A glutamine, set in a short loop between a glutamate and an aspartate, marks the site we are studying on a bacterial SnoaL-like domain-containing protein. Around it lie helices and another loop, forming a surface rich in acidic side chains. Our binder is an antibody Fv, with heavy (HC) and light (LC) variable domains.

Target sequence: MKASVINQNSANETLIRELYRIAEEQDTQGFVDLFAEDGYFWDVSAGTKYYGQDIGKTVDVYATAFPDMHRELYDLYVLENENTVVVELSLNGTHKGPLELPSGTIPATNKTMQTPCCDVFKIENGKIKSFHCYTAATILLGQLGIF

Starting design: VH: QVQLQESGPGLVAPSQSLSITCTVSGFSLTDYTMNWVRQPPGKGLEWLGMIYGNGSTRYNSALKSRLSISKDNSKSQVFLKMNSLHTDDTARYYCARRFPTGLEYWGQGTTVTVSS VL: DIVLTQSPASLSASVGETVTITCRASGNVGHKFAWYQQKQGKSPQLLVYYASMLIDGVPSRFSGSGSGTQYSLKINSLQPDDFGSYYCQHSYELSTFGGGTKLEIK

Structure prediction before any mutation:
């Protein structure tokens, strides 16, 4: 089932779609450059916030574990009066490298992930101020055979 | 059926400018980063620069004062302009589409000769 | 700017041999690394991306490896179609190609 609220156009929607395209290219510096200087990425499932150049680690960790990673965007919601974009998506790929999480490293399993995720963005002056990433970690770990 | 085709001036005099057009089909320029690469006769590949889906650009540091990359998304065209040409700019010029950390699709290239 | 030193510049080998081409980066490029084959008169063709991932259709006798500043392309059991030029490339922030390796039949 798909619920789509595609706005007519917004600079905020354009910015967020570019973020995902750059992430698909594994262009770590290009990804970081879309954030405000004081912006951050919060990996909510892992409990870790990343600032400045460290934001690039969020691309590199998944690119290392899933070099064929693909983000399938299901729905993108623009909350214009709140400078907010919300995206429902899945993270897809084959587990071909170590997945380095704060809780430990998971060696390559060669299993496939198709993990639901919800991303919440706040935008200011054409740059990302905050990116809250709610990955369905229980599903991911189950798909990798951890439990 | 991704296709890329470069077209350029062929012969250009020193100190002038070159302009090359890359026409693409099978995908949207808003969805991919496009790159320019050149190869002088008998020599290796040299990366020139790239243009993101949103139109922002990055350039080879040694050449950036002479380079300009732009595009027209509605015409599926990417443009390379290089000013103040030298005979050392003689090369085959390629456009290519980025696929994660490499360039998966390349045009056939177009040869530009810089000579008086 | 990160510079790539590719070696050897040329290499002679016989069909059936195994060869290794190396590329050293002047700084860490974080697996943002690719390998290309170029036949004379043709456009380059991508073989390997993200240091070790083979493009669909590339024979499994090709393999890429490396991390940090040191990367290699290995070709097992050389076939006649494998002779040509090879280039490495990094895509960390900006991009640079290595100087190339001509692989010739002995």
């Amino acid at each position: 089932m798909k619920a789509s609220v595609i706005n007519q156009n917004s600079a905020n929607e354009t910015l967020i779609r570019e973020l995902y395209r750059i992430a698909e290219e594994q262009d770590t510096q290009g990804f970081v450059d879309l954030f405000a200087e004081d912006g951050y990425f919060w990996d909510v499932s892992a409990g870790t916030k990343y600032y400045g150049q460290d934001i690039g680690k969020t691309v590199d960790v998944y690119a290392t574990a899933f070099p064929d990673m693909h983000r399938e965007l299901y729905d993108l919601y623009v909350l214009e009066n709140e400078n907010t974009v919300v995206v429902e998506l899945s993270l897809n790929g084959t587990h071909k490298g170590p997945l380095e999480l704060p809780s430990g490293t998971i060696p390559a399993t060669n299993k496939t992930m198709q993990t639901p995720c919800c991303d919440v963005f706040k935008i200011e002056n054409g740059k990302i101020k905050s990116f809250h990433c709610y990955t369905a970690a229980t599903i991911l770990l189950g798909q990798l055979g951890i439990f | 059926q991704v296709q890329l085709q470069e077209s350029g001036p062929g012969l250009v005099a020193p100190s002038q400018s070159l302009s090359i057009t890359c026409t693409v089909s099978g995908f949207s320029l808003t969805d991919y980063t496009m790159n320019w690469v050149r190869q002088p006769p008998g020599k290796g590949l040299e990366w020139l620069g790239m243009i993101y889906g949103n139109g922002s650009t990055r350039y080879n540091s040694a050449l950036k004062s002479r380079l300009s990359i732009s595009k027209d998304n509605s015409k599926s065209q990417v443009f390379l302009k290089m000013n103040s040409l030298h005979t050392d700019d003689t090369a085959r010029y390629y456009c290519a589409r980025r696929f994660p950390t490499g360039l998966e699709y390349w045009g056939q290239g177009t040869t530009v000769t810089v000579s008086s | 700017d990160i510079v790539l030193t590719q070696s050897p510049a040329s290499l002679s080998a016989s069909v059936g041999e195994t060869v290794t081409i190396t590329c050293r980066a002047s700084g860490n490029v974080g697996h943002k690394f690719a390998w290309y084959q170029q036949k004379q008169g043709k456009s380059p063709q991508l073989l390997v991306y993200y240091a070790s991932m083979l493009i669909d259709g590339v024979p499994s006798r090709f393999s890429g490896s490396g991390s940090g500043t040191q990367y290699s392309l290995k070709i097992n059991s050389l076939q006649p179609d494998d002779f040509g030029s090879y280039y490495c490339q990094h895509s960390y922030e900006l991009s640079t190609f290595g100087g190339g390796t001509k692989l010739e039949i002995k």

Every structure and outcome here is a computational prediction, and none comes from an assay. Numbering runs sequentially along each chain, without an antibody numbering scheme. Binder residues carry HC or LC, and all others belong to the target. Each candidate is built on the current lead and compared with it, beginning with the starting design.

## Candidate 1

What happens when LC Glu93Leu replaces an acid in CDR-L3 with a hydrophobic side chain?

Result: The candidate is expected to be a stronger binder. Both glutamate and leucine rest against Gln29, so the contact partner stays the same. The benefit may come from removing a negative charge near an acidic target while keeping a side chain that fits against the glutamine. This becomes the current lead.

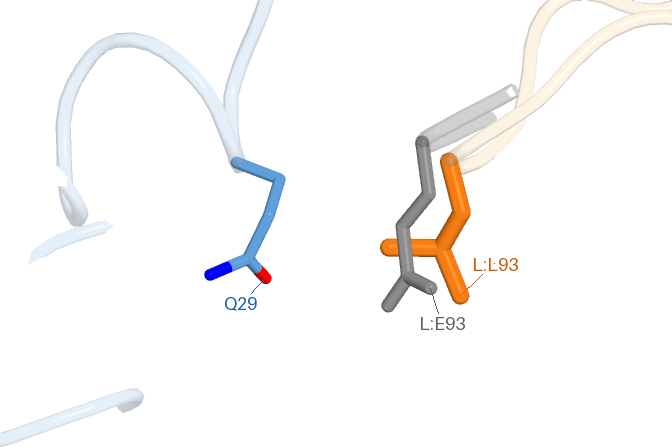
LC Glu93Leu beside Gln29, with the old side chain in gray, the new one in orange and target residues in blue. These views use one predicted model apiece and draw its polar contacts as dashes; the description keeps to bonds found in a majority of the models.

## Candidate 2

How does the lead respond to LC Gly30Lys in CDR-L1 together with LC Tyr50His in CDR-L2?

Result: It is more likely to bind, by the model. LC Gly30 has no stable contact, whereas lysine reaches Asp60 and forms a salt bridge. LC Tyr50 lies against Gln26, Ala63, Thr64 and Pro67, hydrogen bonding to Thr64. The smaller histidine stays against Ala63 and Pro67 but directs its hydrogen bonds to Gln26 and the Ala63 backbone. Either mutation could account for the gain, and both are carried forward.

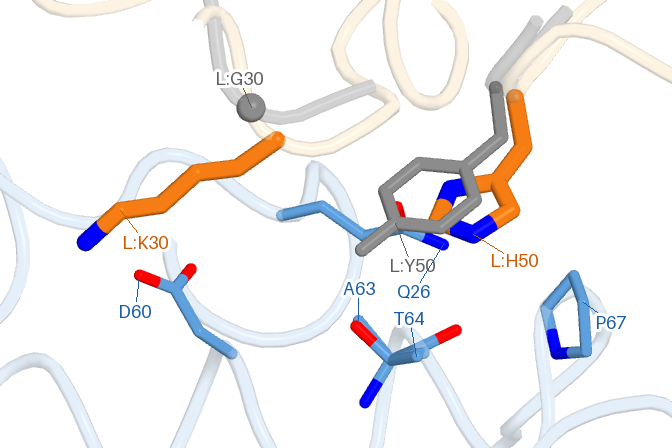
LC Tyr50His and LC Gly30Lys with Gln26, Asp60, Ala63, Thr64 and Pro67.

## Candidate 3

What follows if HC Arg58Gly removes a side chain from CDR-H2?

Result: The mutation is predicted to be very harmful. HC Arg58 forms a salt bridge with Asp33, and with glycine there the model cannot place the antibody reliably. Losing that charge pairing is a likely cause, though glycine may also loosen the local backbone. Arginine stays.

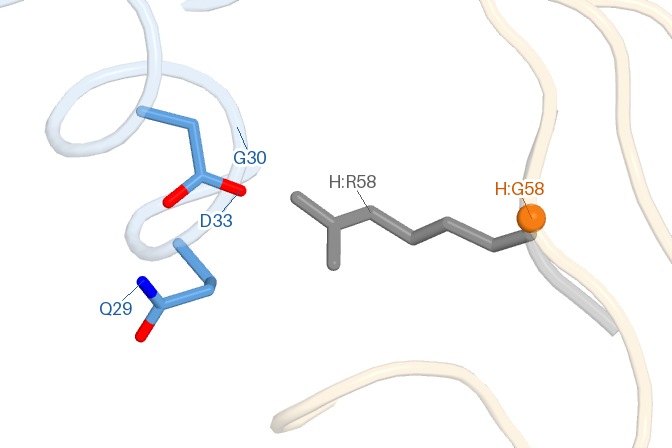
HC Arg58Gly with Gln29, Gly30 and Asp33.

## Candidate 4

Now take HC Pro100Gln in CDR-H3 and LC Met53Lys in CDR-L2. What do they do as a pair?

Result: This candidate is expected to be a much weaker binder. In the lead, HC Pro100 sits against Gln26, and LC Met53 against Pro67 and Asp68. The candidate yields no trustworthy complex, so its new contacts are unknown. Lysine may be a poor substitute for methionine beside a proline ring, but we cannot separate its effect from the glutamine's. Neither is kept.

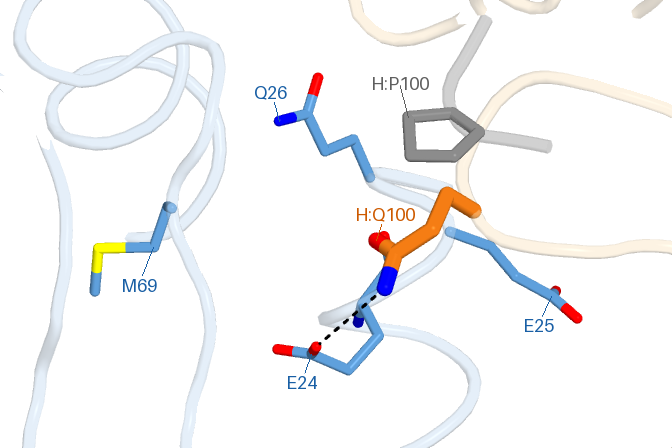
HC Pro100Gln with Glu24, Glu25, Gln26 and Met69.

## Candidate 5

Where does HC Asp31Pro in CDR-H1, combined with LC Leu93Arg, take the design?

Result: By the model, it is far less likely to bind. Beforehand, HC Asp31 only grazes Arg21, and LC Leu93 leans on Gln29. Afterward, the binding arrangement is too uncertain to read. Proline could distort CDR-H1, or arginine could fit badly where leucine sits. We keep the current lead.

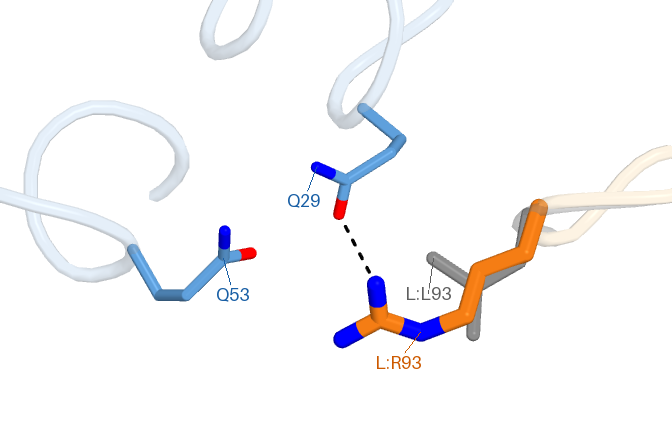
LC Leu93Arg with Gln29 and Gln53.

## Candidate 6

What is the effect of an aromatic ring in CDR-H3, introduced by HC Arg98Tyr?

Result: The predicted effect is severely harmful. HC Arg98 lies along Glu25 and hydrogen bonds to its backbone, while the tyrosine version finds no dependable position on the target. A flexible, positive hydrogen-bond donor probably suits this acidic stretch better than a rigid, neutral ring. The mutation is dropped.

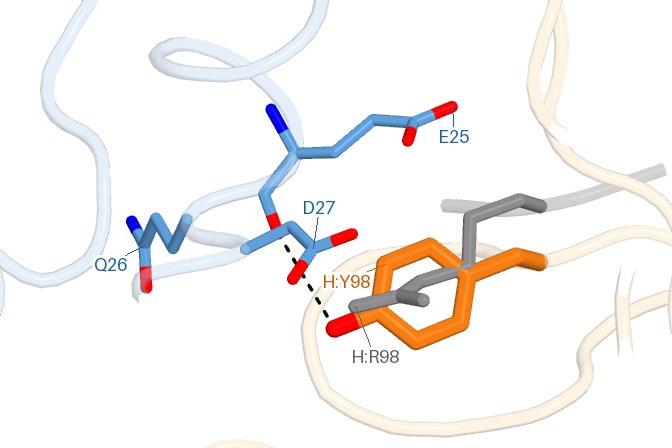
HC Arg98Tyr with Glu25, Gln26 and Asp27.

## Candidate 7

Suppose LC His50Tyr restores the original tyrosine while LC Leu93Gly removes the leucine side chain. What then?

Result: A much weaker binder is expected. Tyrosine regains its hydrogen bonds to Thr64 but lacks those histidine makes to Gln26 and the Ala63 backbone. Glycine loses the contact with Gln29, and the salt bridge from LC Lys30 to Asp60 also disappears. These losses plausibly add up, though their shares are unknown. The lead retains histidine and leucine.

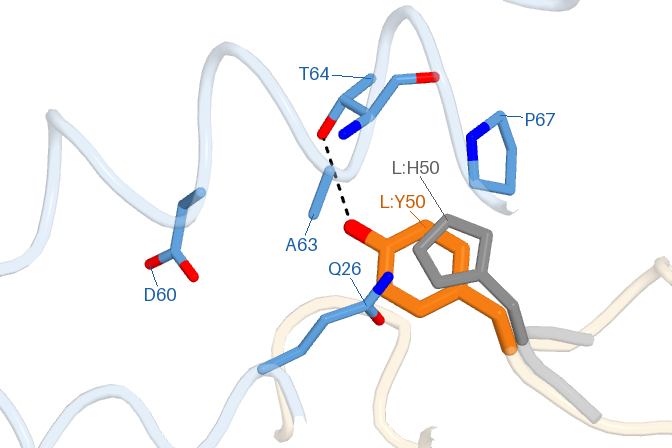
LC His50Tyr with Gln26, Asp60, Ala63, Thr64 and Pro67.

## Candidate 8

How does CDR-H3 respond to the larger side chain of HC Thr101Trp?

Result: The antibody becomes much less likely to bind, by the model. HC Thr101 nestles against Gln26, and tryptophan leaves no credible docked structure to inspect. The simplest inference is that its bulky ring system does not fit where threonine does. Threonine remains.

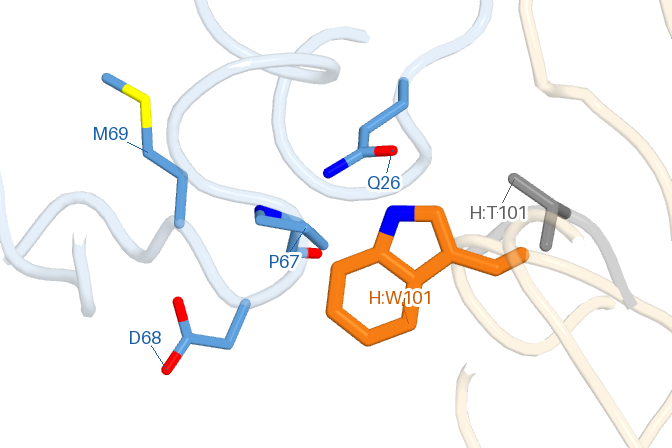
HC Thr101Trp with Gln26, Pro67, Asp68 and Met69.

## Candidate 9

What does HC Pro100Lys do on its own in CDR-H3?

Result: It is predicted to be very helpful. Proline contacts only Gln26. Lysine keeps that contact, extends to Asp68, and hydrogen bonds to the backbones of Glu24 and Met69. Its long side chain and charged tip appear to tie together separate stretches of the target, in acidic surroundings that should welcome a positive charge.

The gain comes even though LC Lys30 loses its salt bridge with Asp60. It also shows that proline is not required here, although we still cannot say which mutation hurt candidate 4. This is now the current lead.

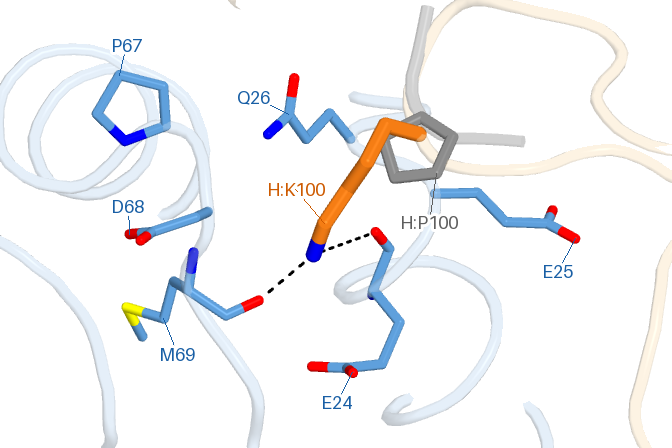
HC Pro100Lys with Glu24, Glu25, Gln26, Pro67, Asp68 and Met69.

## Candidate 10

Does it matter if HC Thr30Asn swaps one small polar residue for another in CDR-H1?

Result: The swap is predicted to be harmless, with no clear gain. Both residues make a backbone hydrogen bond with Arg21, which probably explains why the side chain matters little. The lead keeps threonine.

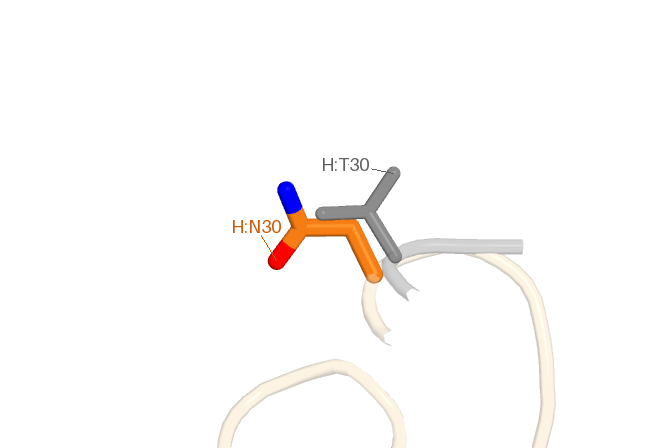
HC Thr30Asn, with no target residue near enough to be drawn.

## Candidate 11

What comes of placing asparagine in both CDR-H1 and CDR-H2, through HC Thr33Asn and HC Gly53Asn?

Result: The design is expected to be a far weaker binder. HC Asn33 preserves threonine's hydrogen bonding to Glu25 and presses against that residue. HC Asn53 lies against Glu18 and Arg21, which glycine merely brushes. Elsewhere, HC Asn54 trades its backbone hydrogen bond with Glu18 for a side-chain one, and HC Lys100 gains a salt bridge with Glu24 but leaves Gln26.

These contacts do not readily explain so large a drop. Crowding or backbone strain is possible, but neither mutation is tested alone. Both are discarded.

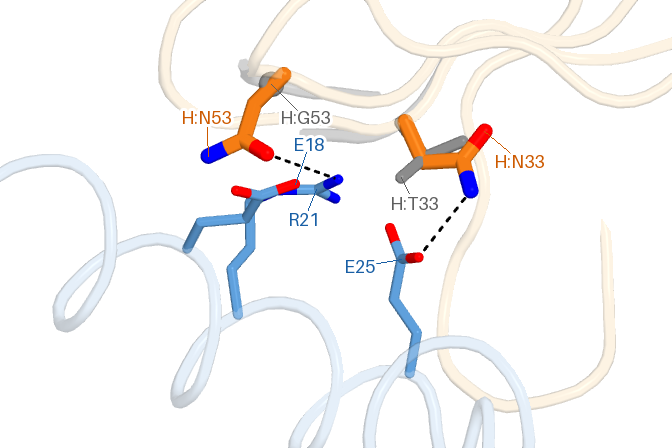
HC Thr33Asn and HC Gly53Asn with Glu18, Arg21 and Glu25.

## Candidate 12

And if HC Asn54Tyr puts a ring into CDR-H2?

Result: The candidate is about as likely to bind as the lead, by the model. Like asparagine, tyrosine sits against Glu18 and makes a backbone hydrogen bond with it. The ring also reaches Leu34, but that added contact brings no evident advantage. The lead is unchanged.

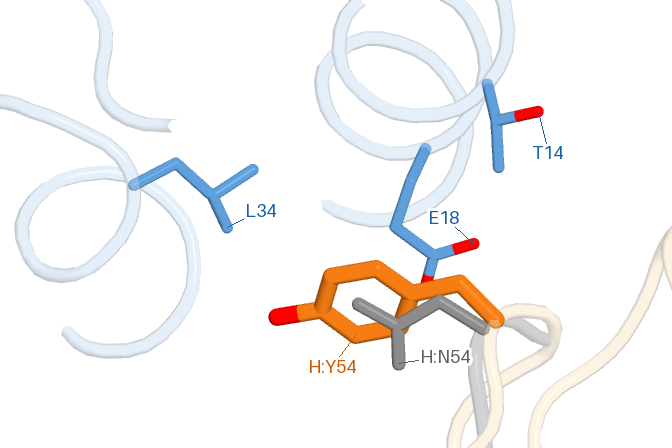
HC Asn54Tyr with Thr14, Glu18 and Leu34.

## Candidate 13

What does a positive charge in CDR-L1, from LC His31Lys, change?

Result: We expect neither a stronger nor a weaker binder. Neither histidine nor lysine holds a lasting contact with the target. Even against an acidic surface, a positive charge seems to offer little without a partner in reach. Histidine stays.

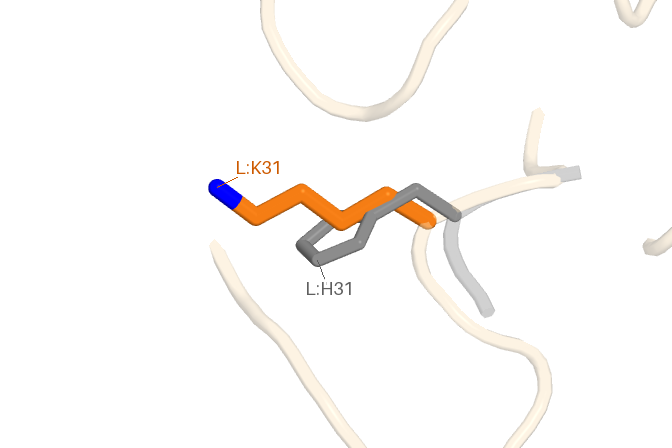
LC His31Lys, with no target residue close enough to appear.

## Candidate 14

How does the lead fare with HC Tyr52Phe in CDR-H2 and LC Lys30Thr in CDR-L1?

Result: The pair is predicted to be harmless, without improving anything. Phenylalanine keeps tyrosine's contact with Ile22 but loses the contact and hydrogen bond with Asp27. HC Arg58 shifts its salt bridge from Asp33 to Asp27, perhaps compensating. LC Lys30 has only a faint contact with Asp60 by now, so threonine, with no stable contact, probably gives up little. Neither mutation is adopted.

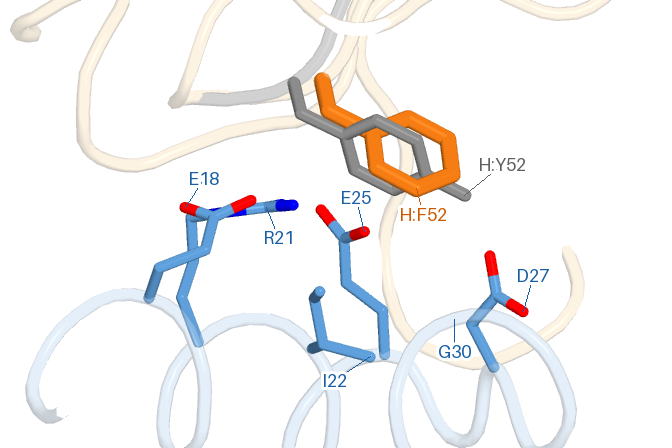
HC Tyr52Phe with Glu18, Arg21, Ile22, Glu25, Asp27 and Gly30.

## What this target wants

The best design is candidate 9, carrying LC Glu93Leu, LC Gly30Lys, LC Tyr50His and HC Pro100Lys. It is expected to be a much stronger binder than the starting design, and its interface is modelled with confidence.

Final design: VH: QVQLQESGPGLVAPSQSLSITCTVSGFSLTDYTMNWVRQPPGKGLEWLGMIYGNGSTRYNSALKSRLSISKDNSKSQVFLKMNSLHTDDTARYYCARRFKTGLEYWGQGTTVTVSS VL: DIVLTQSPASLSASVGETVTITCRASGNVKHKFAWYQQKQGKSPQLLVYHASMLIDGVPSRFSGSGSGTQYSLKINSLQPDDFGSYYCQHSYLLSTFGGGTKLEIK

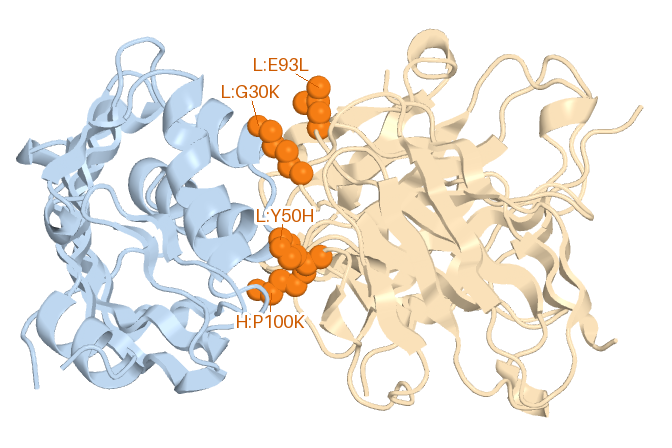
The whole final complex, with the target in pale blue, the binder in pale orange and side chains that differ from the start as orange spheres.

The predictions favor long, positive side chains where they meet specific partners: HC Lys100 at the Glu24 and Met69 backbones, HC Arg98 along Glu25, and HC Arg58 at Asp33. LC Lys32, never varied, pairs with Asp60 and hydrogen bonds to Thr28 and the Gln26 backbone.

Around Gln26, they favor a compact HC Thr101 and a hydrogen-bonding LC His50, though the histidine is never tested alone. The remaining support comes from leucine at LC 93 against Gln29, LC Met53 against Pro67, an aromatic ring at HC 52 against Ile22, and HC Thr33 hydrogen bonding to Glu25. HC 30, HC 54 and LC 31 tolerate the substitutions tried.

The predictions argue against glycine at HC 58, bulky aromatics at HC 98 or 101, an acid at LC 93, and asparagines at HC 33 and 53 together. Added charge or contact is not enough in itself: the model favors side chains that reach a suitable partner and fit the space available.